The target was an ABM domain-containing protein from Lacticaseibacillus saniviri.

Target sequence: MFLMATIQTVFGSRAFLTQLQTKQAAPTLLLKPESHGLDYMLLDSTGRGQFTLPFKYNVLATRGELQKKNYVHMMYFNLAADQEAIFVAQMKTFFDAYEQFPHITGLTLMRLDAKQIQFVLMSSWVSGSDFFALKSTPAFAPLNKFMNRAADQLGFHENGYRVIDPDDDQN

Starting minibinder sequence: MSKLEKFFEQFGLSEEQLKYIERNYSAMFGDEDIKKLEKLLKKSKKSPEELAKIYQEGGAYAFLMALIEEE

Structure prediction before any mutation:
């Protein structure tokens, strides 16, 4: 028997996702966007969530474990077919340095289950300042060319989030 | 304007919301998926105004649930 780890995400308002979360038997995390105008994210790291049309990802590599109140950075890489092999090689170099990333709590590379080639690098940190401090160093050199490419049609984008407790009105 | 943005434009989304949809959903919805959404819309008993309200109150997933599960 061959098992693949799956991560699912859905997006919506805080109120709607909070209600959706209470209906899931599988554990999920609610993520508040750092920028205005973005939807909240409901994250299922177990793959057992029952959603109508989730973003479904196959996990390719993972280190650590995302925790409550973490800052989460999502980096979306939309690639042409001839970019895949070098991207995966550069990502392996990035993952090899994991133990040297201050205050990181988790790092996951995953691929969208779709015809388009999209990789997502999900990183989690004690605080967002830890991520941005690392991003300003040569540590991101393996990824730089992919972060600045508008890859023909889709290109690169990124969103920041914070894991919140839905019952905490202060979040 | 992409086909995905044109599909969502009819629900009164702002330019910022349309850019969000294009950026975050375009990898999931190719041309065939958009055609399926168009067919679902034709069969839906909810008006564009009702679907727009669902998006405003619940966001993207609430909209998709309402459109897909209504069938």
């Amino acid at each position: 028997m061959f098992l693949m780890a799956t991560i699912q995400t859905v997006f919506g308002s805080r109120a709607f996702l909070t209600q959706l979360q209470t209906k899931q038997a599988a554990p999920t995390l609610l993520l508040k966007p750092e920028s205005h105008g973005l939807d909240y994210m409901l994250l299922d790291s177990t793959g057992r969530g029952q959603f109508t049309l989730p973003f479904k990802y196959n996990v390719l590599a993972t280190r650590g474990e995302l925790q409550k109140k973490n800052y989460v950075h999502m980096m979306y890489f939309n690639l042409a077919a001839d970019q895949e092999a070098i991207f995966v090689a550069q990502m392996k170099t990035f993952f090899d340095a994991y133990e040297q990333f201050p205050h990181i709590t988790g790092l996951t590379l995953m691929r969208l289950d779709a015809k388009q080639i999209q990789f997502v690098l999900m990183s989690s940190w004690v605080s967002g300042s830890d991520f941005f401090a690392l991003k300003s160093t040569p540590a991101f050199a393996p990824l730089n060319k992919f972060m600045n490419r508008a890859a023909d049609q889709l290109g690169f984008h990124e969103n920041g989030y914070r894991v919140i407790d839905p019952d905490d009105d202060q979040n | 304007m992409s086909k995905l943005e044109k599909f969502f434009e009819q629900f009164g989304l702002s330019e910022e919301q349309l850019k969000y949809i294009e950026r975050n959903y375009s990898a999931m919805f190719g041309d065939e998926d958009i055609k399926k959404l168009e067919k679902l819309l034709k069969k839906s008993k909810k008006s564009p105004e009702e679907l727009a309200k669902i998006y405003q109150e619940g966001g993207a997933y609430a909209f998709l649930m309402a459109l897909i599960e209504e069938e």

All structures and binding outcomes here were predicted by a model, and none was measured experimentally.

## Variant 1: Met28Ile

Met28, in the binder's second helix, lay against target Leu53 and Phe55. With isoleucine there, the design ranked far worse than the starting sequence, which remained the template. The complex could not be modelled with confidence, so no contacts explained the drop.

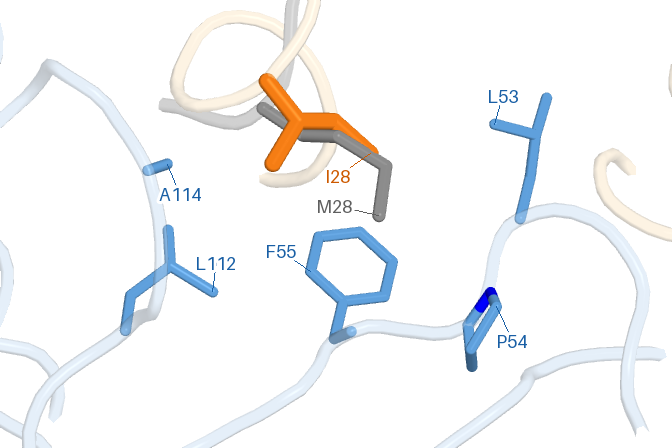
Met28Ile near target Leu53 and Phe55, with the old side chain gray, the new one orange and target residues blue. Each close-up shows one of several predicted models, with close polar atoms joined by dashes; a bond that most other predictions lack is treated as absent in the text.

## Variant 2: Leu64Met

Leu64, in the binder's fifth helix, only grazed target Leu53. The predicted effect of methionine was negative. It did reach Leu53, but that contact may not have repaid the cost of ordering a more flexible side chain.

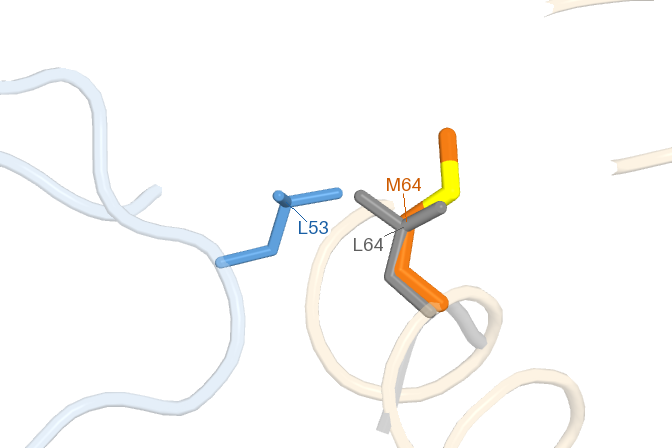
Leu64Met beside target Leu53.

## Variant 3: Glu22Tyr

Glu22, in the second helix, had no consistent contact with the target. The tyrosine variant scored above the template and replaced it. Both Tyr22 and binder Ser26 now met target Leu154, suggesting that the ring extended the interface over a hydrophobic spot ill suited to glutamate.

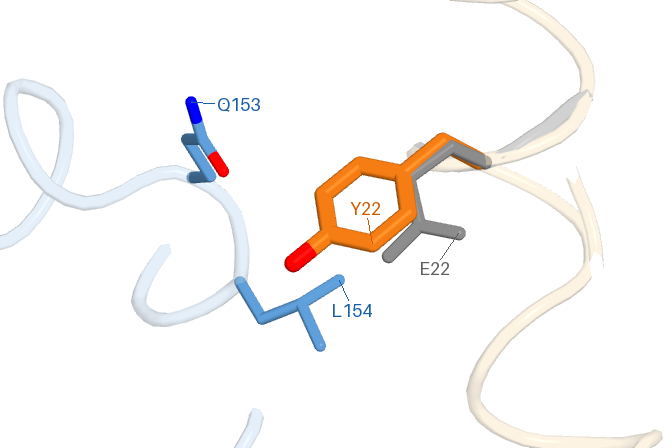
Glu22Tyr with target Gln153 and Leu154.

## Variant 4: Arg23Tyr/Tyr61Met

Binder Arg23 rested on target His157. Tyr61, in the fifth helix, sat among target Val10, Phe16, Leu20, Phe51, Thr52 and Leu53, and hydrogen-bonded to the backbones of Phe11 and Thr52. The pair was far inferior by the score, and no reliable binding arrangement emerged. Losing the well-embedded ring was a plausible cause, though neither mutation was tested alone.

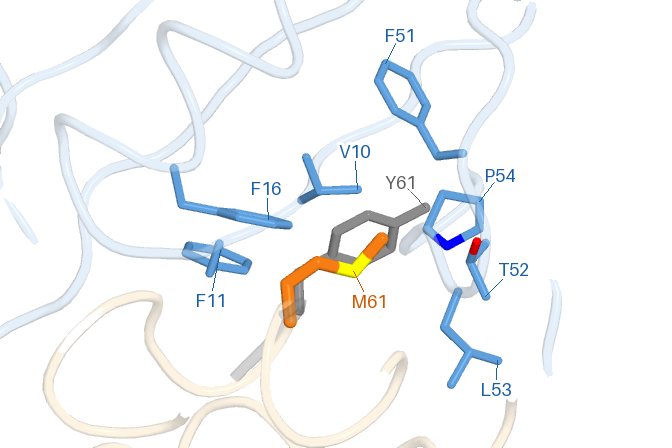
Tyr61Met with target Val10, Phe16 and Thr52.

## Variant 5: Gly58Asn/Tyr61Trp

Gly58, in the binder's fourth helix, shared a backbone hydrogen bond with target Ser13, near the pocket holding binder Tyr61. Replacing both ranked far worse. The model could not place the binder confidently; either larger side chain may have crowded this closely fitted region.

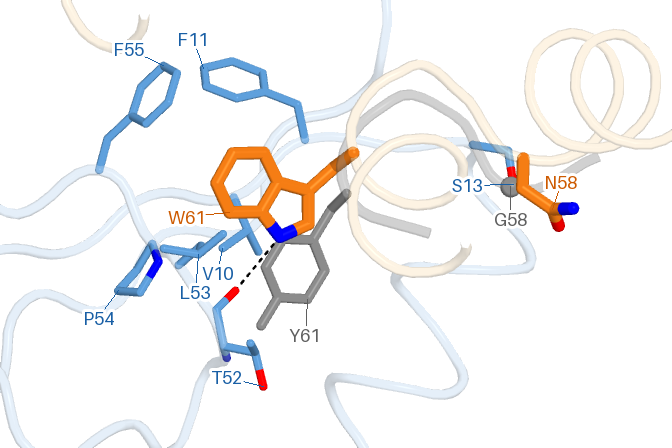
Gly58Asn/Tyr61Trp near target Phe11, Ser13 and Thr52.

## Variant 6: Ala27Ser/Ala60Gly

Binder Ala27 touched target Gln116 and Gln118, while the backbone of binder Ala60 hydrogen-bonded to target Asp39. The predicted effect was strongly negative. Ser27 gained a hydrogen bond to Gln118 and Gly60 kept the one to Asp39, so the contacts offered little explanation. Glycine may have loosened the fifth helix, or burying serine's hydroxyl may have been costly.

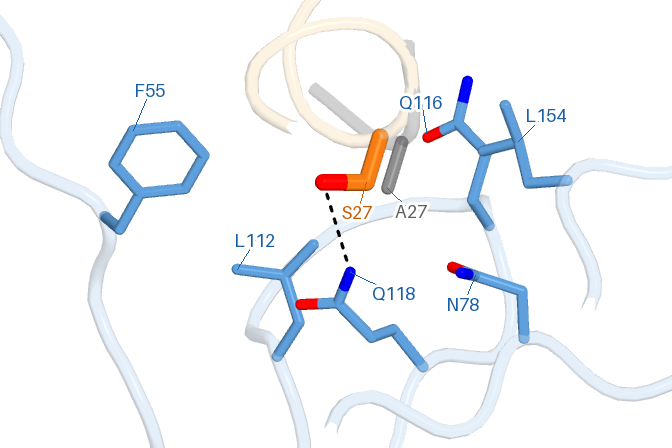
Ala27Ser with target Leu112, Gln116 and Gln118.

## Variant 7: Glu16Lys/Tyr20Trp

In the binder's second helix, Glu16 lacked a regular target partner and Tyr20 leaned on target Leu38 and Asp39. The modelled interaction became much stronger, making this the template.

Lys16 hydrogen-bonded to target Ser35 and the His36 backbone and lay along Leu38. Trp20 kept the tyrosine's partners and added target Phe11, which binder Tyr25 now reached too. Binder Arg23 gained a backbone hydrogen bond to target His157, while binder Ala27 and Ile68 lost contacts. Lysine's hold on the loop and tryptophan's broader ring could each have contributed.

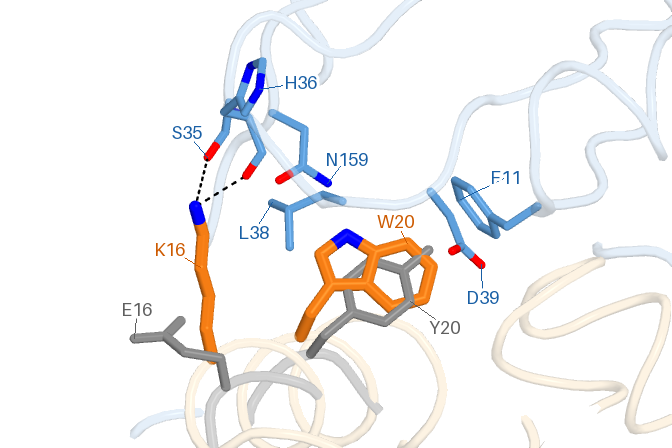
Glu16Lys/Tyr20Trp with target Phe11, Ser35, His36 and Leu38.

## Variant 8: Gly59Ala/Glu69Pro

Gly59, in a binder loop, skimmed target Gly12, Ser13 and Asp39, and binder Glu69 hydrogen-bonded to target Thr52. The variant ranked about level with the template and was not kept. Ala59 settled against Gly12, whereas Pro69 lost Thr52 and binder Lys16 lost its bond to target Ser35. These changes were perhaps minor, or cancelled out.

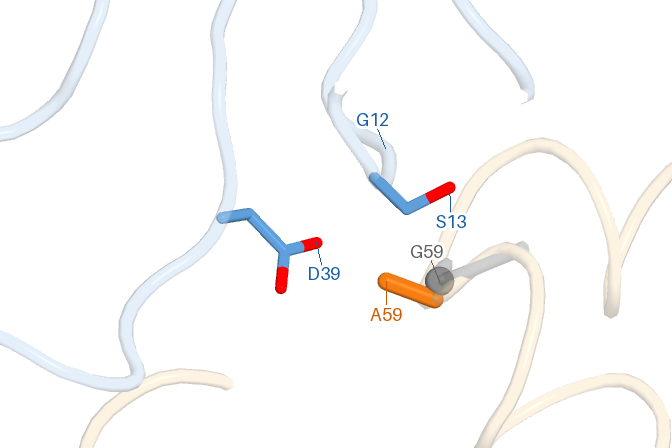
Gly59Ala beside target Gly12, Ser13 and Asp39.

## Variant 9: Ala27Tyr/Met65Trp

Binder Ala27 contacted target Gln116, and binder Met65 covered target Phe16. This combination scored far below the template. Tyr27 spread across target Asn78, Leu112, Gln116 and Leu154, but Trp65 left Phe16 and merely brushed Thr52. Uncovering Phe16 may have outweighed the added contacts, or the tyrosine may itself have been too bulky.

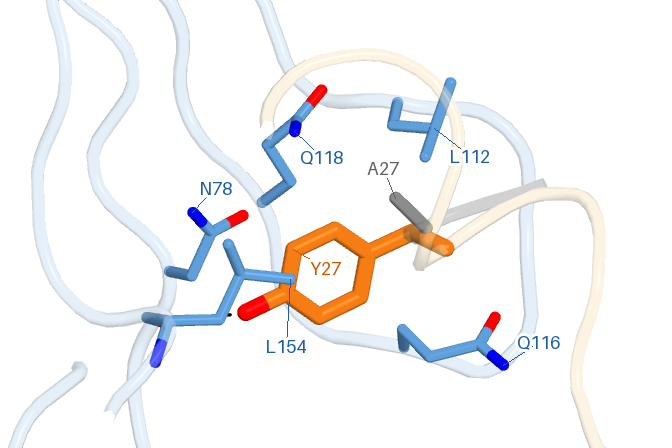
Ala27Tyr with target Asn78, Leu112, Gln116 and Leu154.

## Variant 10: Ala27Pro/Ala60Ile

The binder's Ala27 touched target Gln116, and its Ala60 held target Asp39 through the backbone. The predicted effect was positive, and both mutations entered the template. Those contacts persisted, while Pro27 added target Leu112 and Ile60 added target Phe11. Target Leu53 traded binder Tyr61 for Ile68, and binder Arg23 lost its backbone hydrogen bond. Better filling of nonpolar space probably helped, though the credit could not be divided.

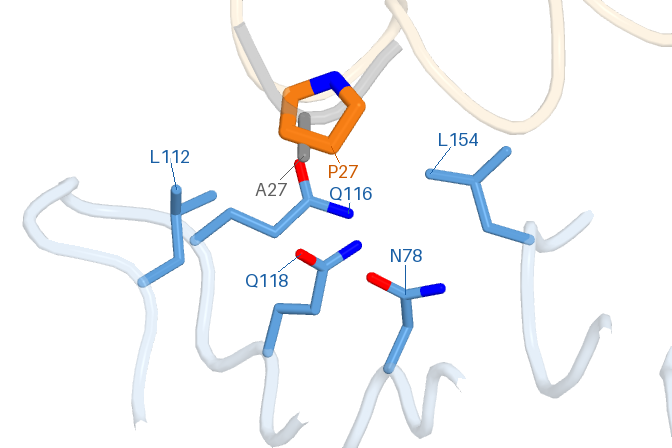
Ala27Pro near target Leu112 and Gln116.

## Variant 11: Tyr61His/Ile68Leu

Binder Tyr61 occupied the pocket formed by target Val10, Phe16, Leu20 and Thr52, and binder Ile68 met target Leu53. The modelled interaction got weaker. His61 preserved the hydrogen bonds but fell short of Leu20, Leu68 kept Leu53, and binder Glu69 lost its bond to Thr52. A smaller, more polar ring likely suited the pocket less well, although its effect was not isolated.

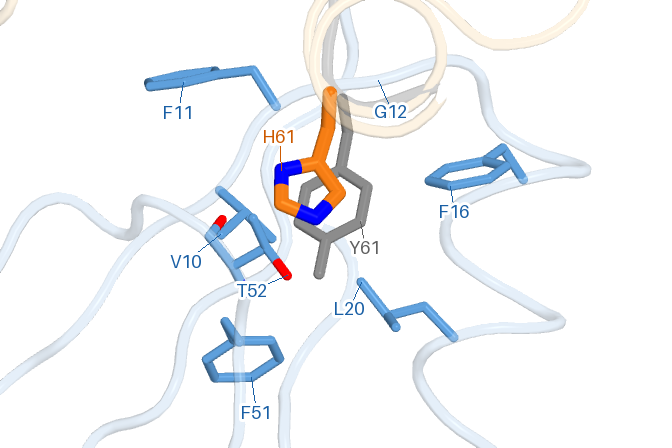
Tyr61His with target Val10, Phe16, Leu20 and Thr52.

## Variant 12: Arg23Asn/Met28Ile

Binder Arg23 lay on target His157, and binder Met28 on target Leu53 and Phe55. The ranking was essentially unchanged, and the template stayed. Asn23 retained His157, Ile28 retained only Phe55, and binder Pro27 lost target Leu112. Met28Ile had been very damaging in variant 1, so perhaps the since-enlarged interface, or Asn23, compensated.

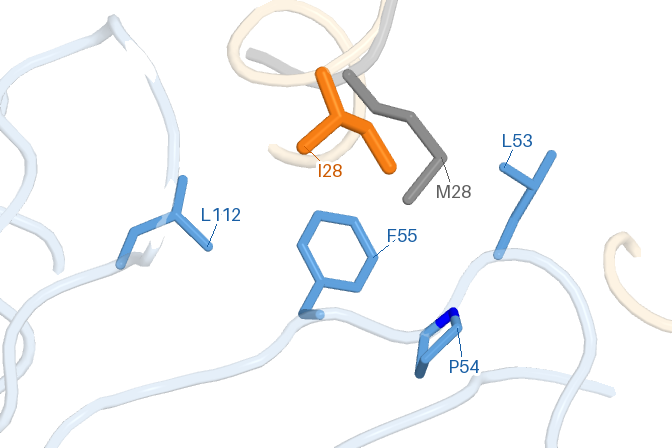
Met28Ile with target Leu53, Phe55 and Leu112.

## Variant 13: Asn24Gln/Ile68Val

Binder Asn24 hydrogen-bonded to target His157, while binder Ile68 touched target Leu53. This variant scored on a par with the template and was set aside. The longer Gln24 bonded to target Tyr76 instead and contacted Phe11 and Phe55. Val68 largely withdrew from Leu53 as binder Leu64 took it up, so the exchanges apparently balanced.

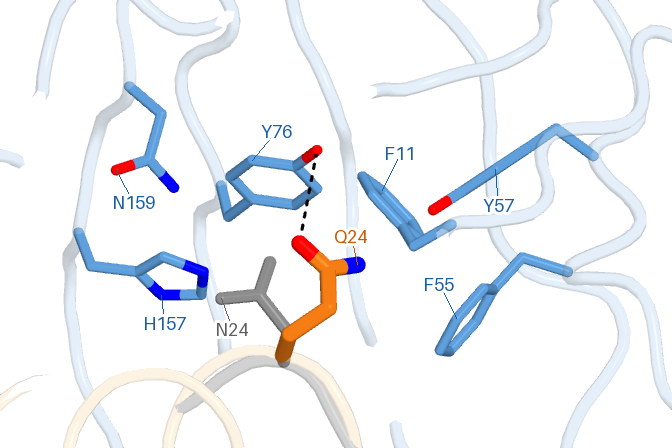
Asn24Gln among target Phe11, Phe55, Tyr76 and His157.

## Variant 14: Tyr61Phe/Met65Ser

The side chain of binder Tyr61 hydrogen-bonded to the target's Thr52 backbone, and binder Met65 rested on target Phe16. The double mutation ranked far worse. Phe61 still filled the pocket but had no hydroxyl for that bond, and Ser65 did not reach Phe16. Either loss could have accounted for the decline.

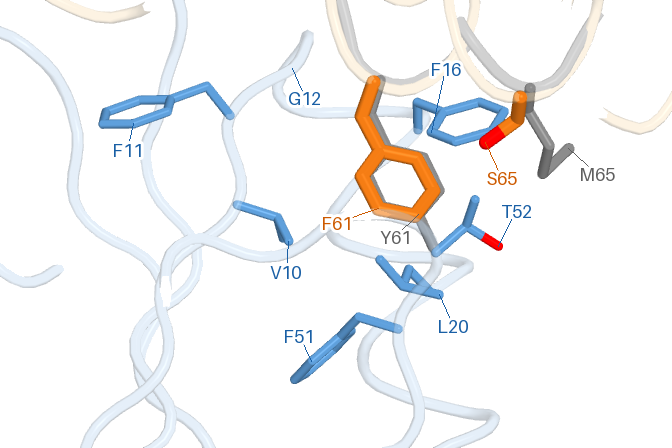
Tyr61Phe/Met65Ser with target Val10, Phe16 and Thr52.

## Variant 15: Gly58Asn

Binder Gly58, paired backbone to backbone with target Ser13, was now mutated alone. The modelled interaction became much weaker. Asn58 kept the bond and pressed on target Phe16, while binder Met65 lost Phe16 and binder Ile68 lost target Leu53. The added side chain seemingly displaced the fifth helix from its partners.

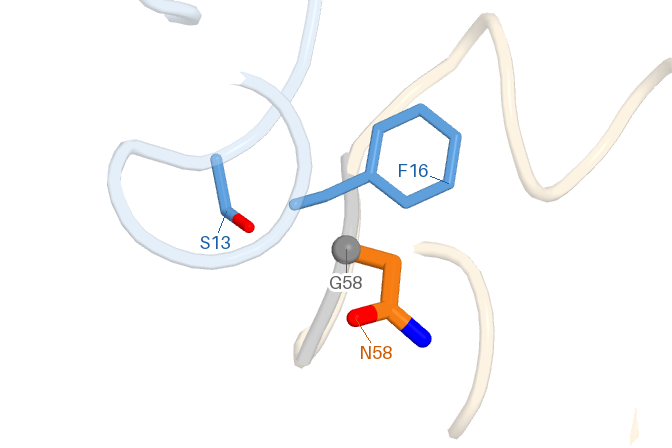
Gly58Asn beside target Ser13 and Phe16.

## Variant 16: Arg23Asn/Phe29Leu

Binder Arg23 contacted target His157, and Phe29, in the loop after the binder's second helix, contacted target Leu53. The predicted effect was roughly neutral, leaving the template in place. Asn23 again kept His157, but neither Leu29 nor binder Met28 held Leu53, suggesting that this contact was dispensable here.

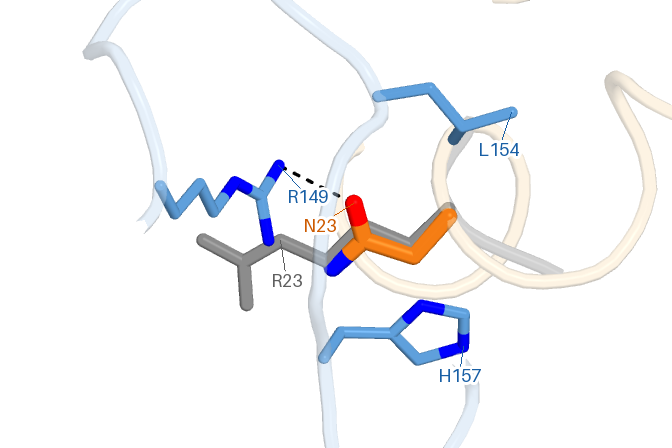
Arg23Asn near target Arg149, Leu154 and His157.

## Variant 17: Lys16Tyr

Binder Lys16 hydrogen-bonded to target Ser35 and the His36 backbone and touched Leu38. Tyrosine proved inferior by the score. It kept only Leu38, and binder Met28 slipped off target Leu53. Lysine's polar contacts with the loop therefore appeared to offer something that packing alone did not.

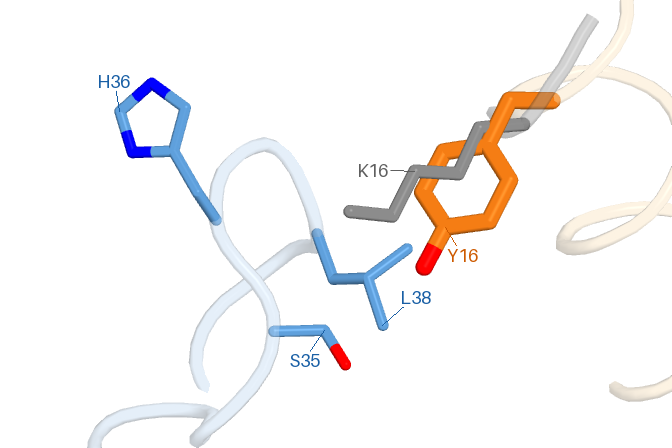
Lys16Tyr with target Ser35, His36 and Leu38.

## Variant 18: Glu57Asn/Leu64Phe

The backbone of binder Glu57 hydrogen-bonded to target Ser13, and binder Leu64 hardly reached target Leu53. The variant ranked about the same as the template and was not adopted. Asn57 kept the bond, as expected for a main-chain contact, and Phe64 met Leu53 without evident benefit.

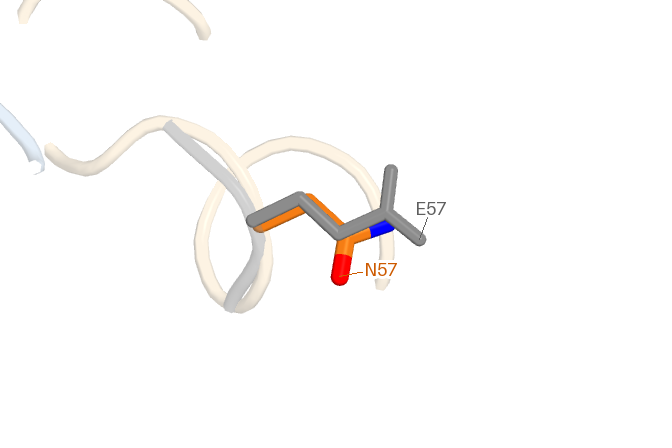
Glu57Asn, with no target residue near enough to be drawn.

## The resulting design

The best design was variant 10, carrying Glu16Lys/Tyr20Trp/Glu22Tyr/Ala27Pro/Ala60Ile. It ranked far better than the start, and its interface was predicted with confidence.

Final sequence: MSKLEKFFEQFGLSEKQLKWIYRNYSPMFGDEDIKKLEKLLKKSKKSPEELAKIYQEGGIYAFLMALIEEE

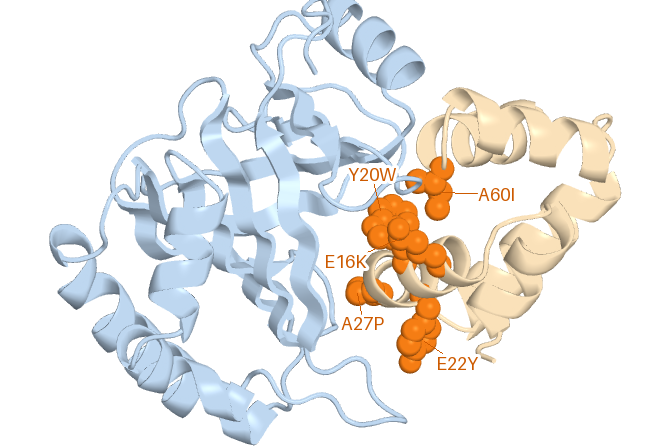
The whole final complex, with the target pale blue, the binder pale orange and side chains that differ from the start as orange spheres.

The predictions favored an anchor built on binder Tyr61, its ring against target Val10, Phe16 and Leu20 and its hydroxyl bonded to the Thr52 backbone. Around it they favored glycine at binder position 58, beside target Ser13, and methionine at 65, over target Phe16. Every variant that altered these positions ranked worse, although only Gly58Asn was tested alone.

On the binder's second helix, the model preferred a hydrogen-bonding lysine at 16 for the target's Ser35 loop and an aromatic tyrosine at 22 for target Leu154. Nonpolar coverage of target Phe11 by binder Trp20 and Ile60, and of target Leu112 by binder Pro27, also accompanied gains, always within paired mutations. Binder positions 23, 24, 29, 57, 59 and 69 tolerated some change, while tolerance at 28 depended on context.

The predictions argued against adding bulk at binder position 58, replacing Tyr61 or Met65, and combining serine at 27 with glycine at 60. They gave no reason to pursue extra contact with target Leu53.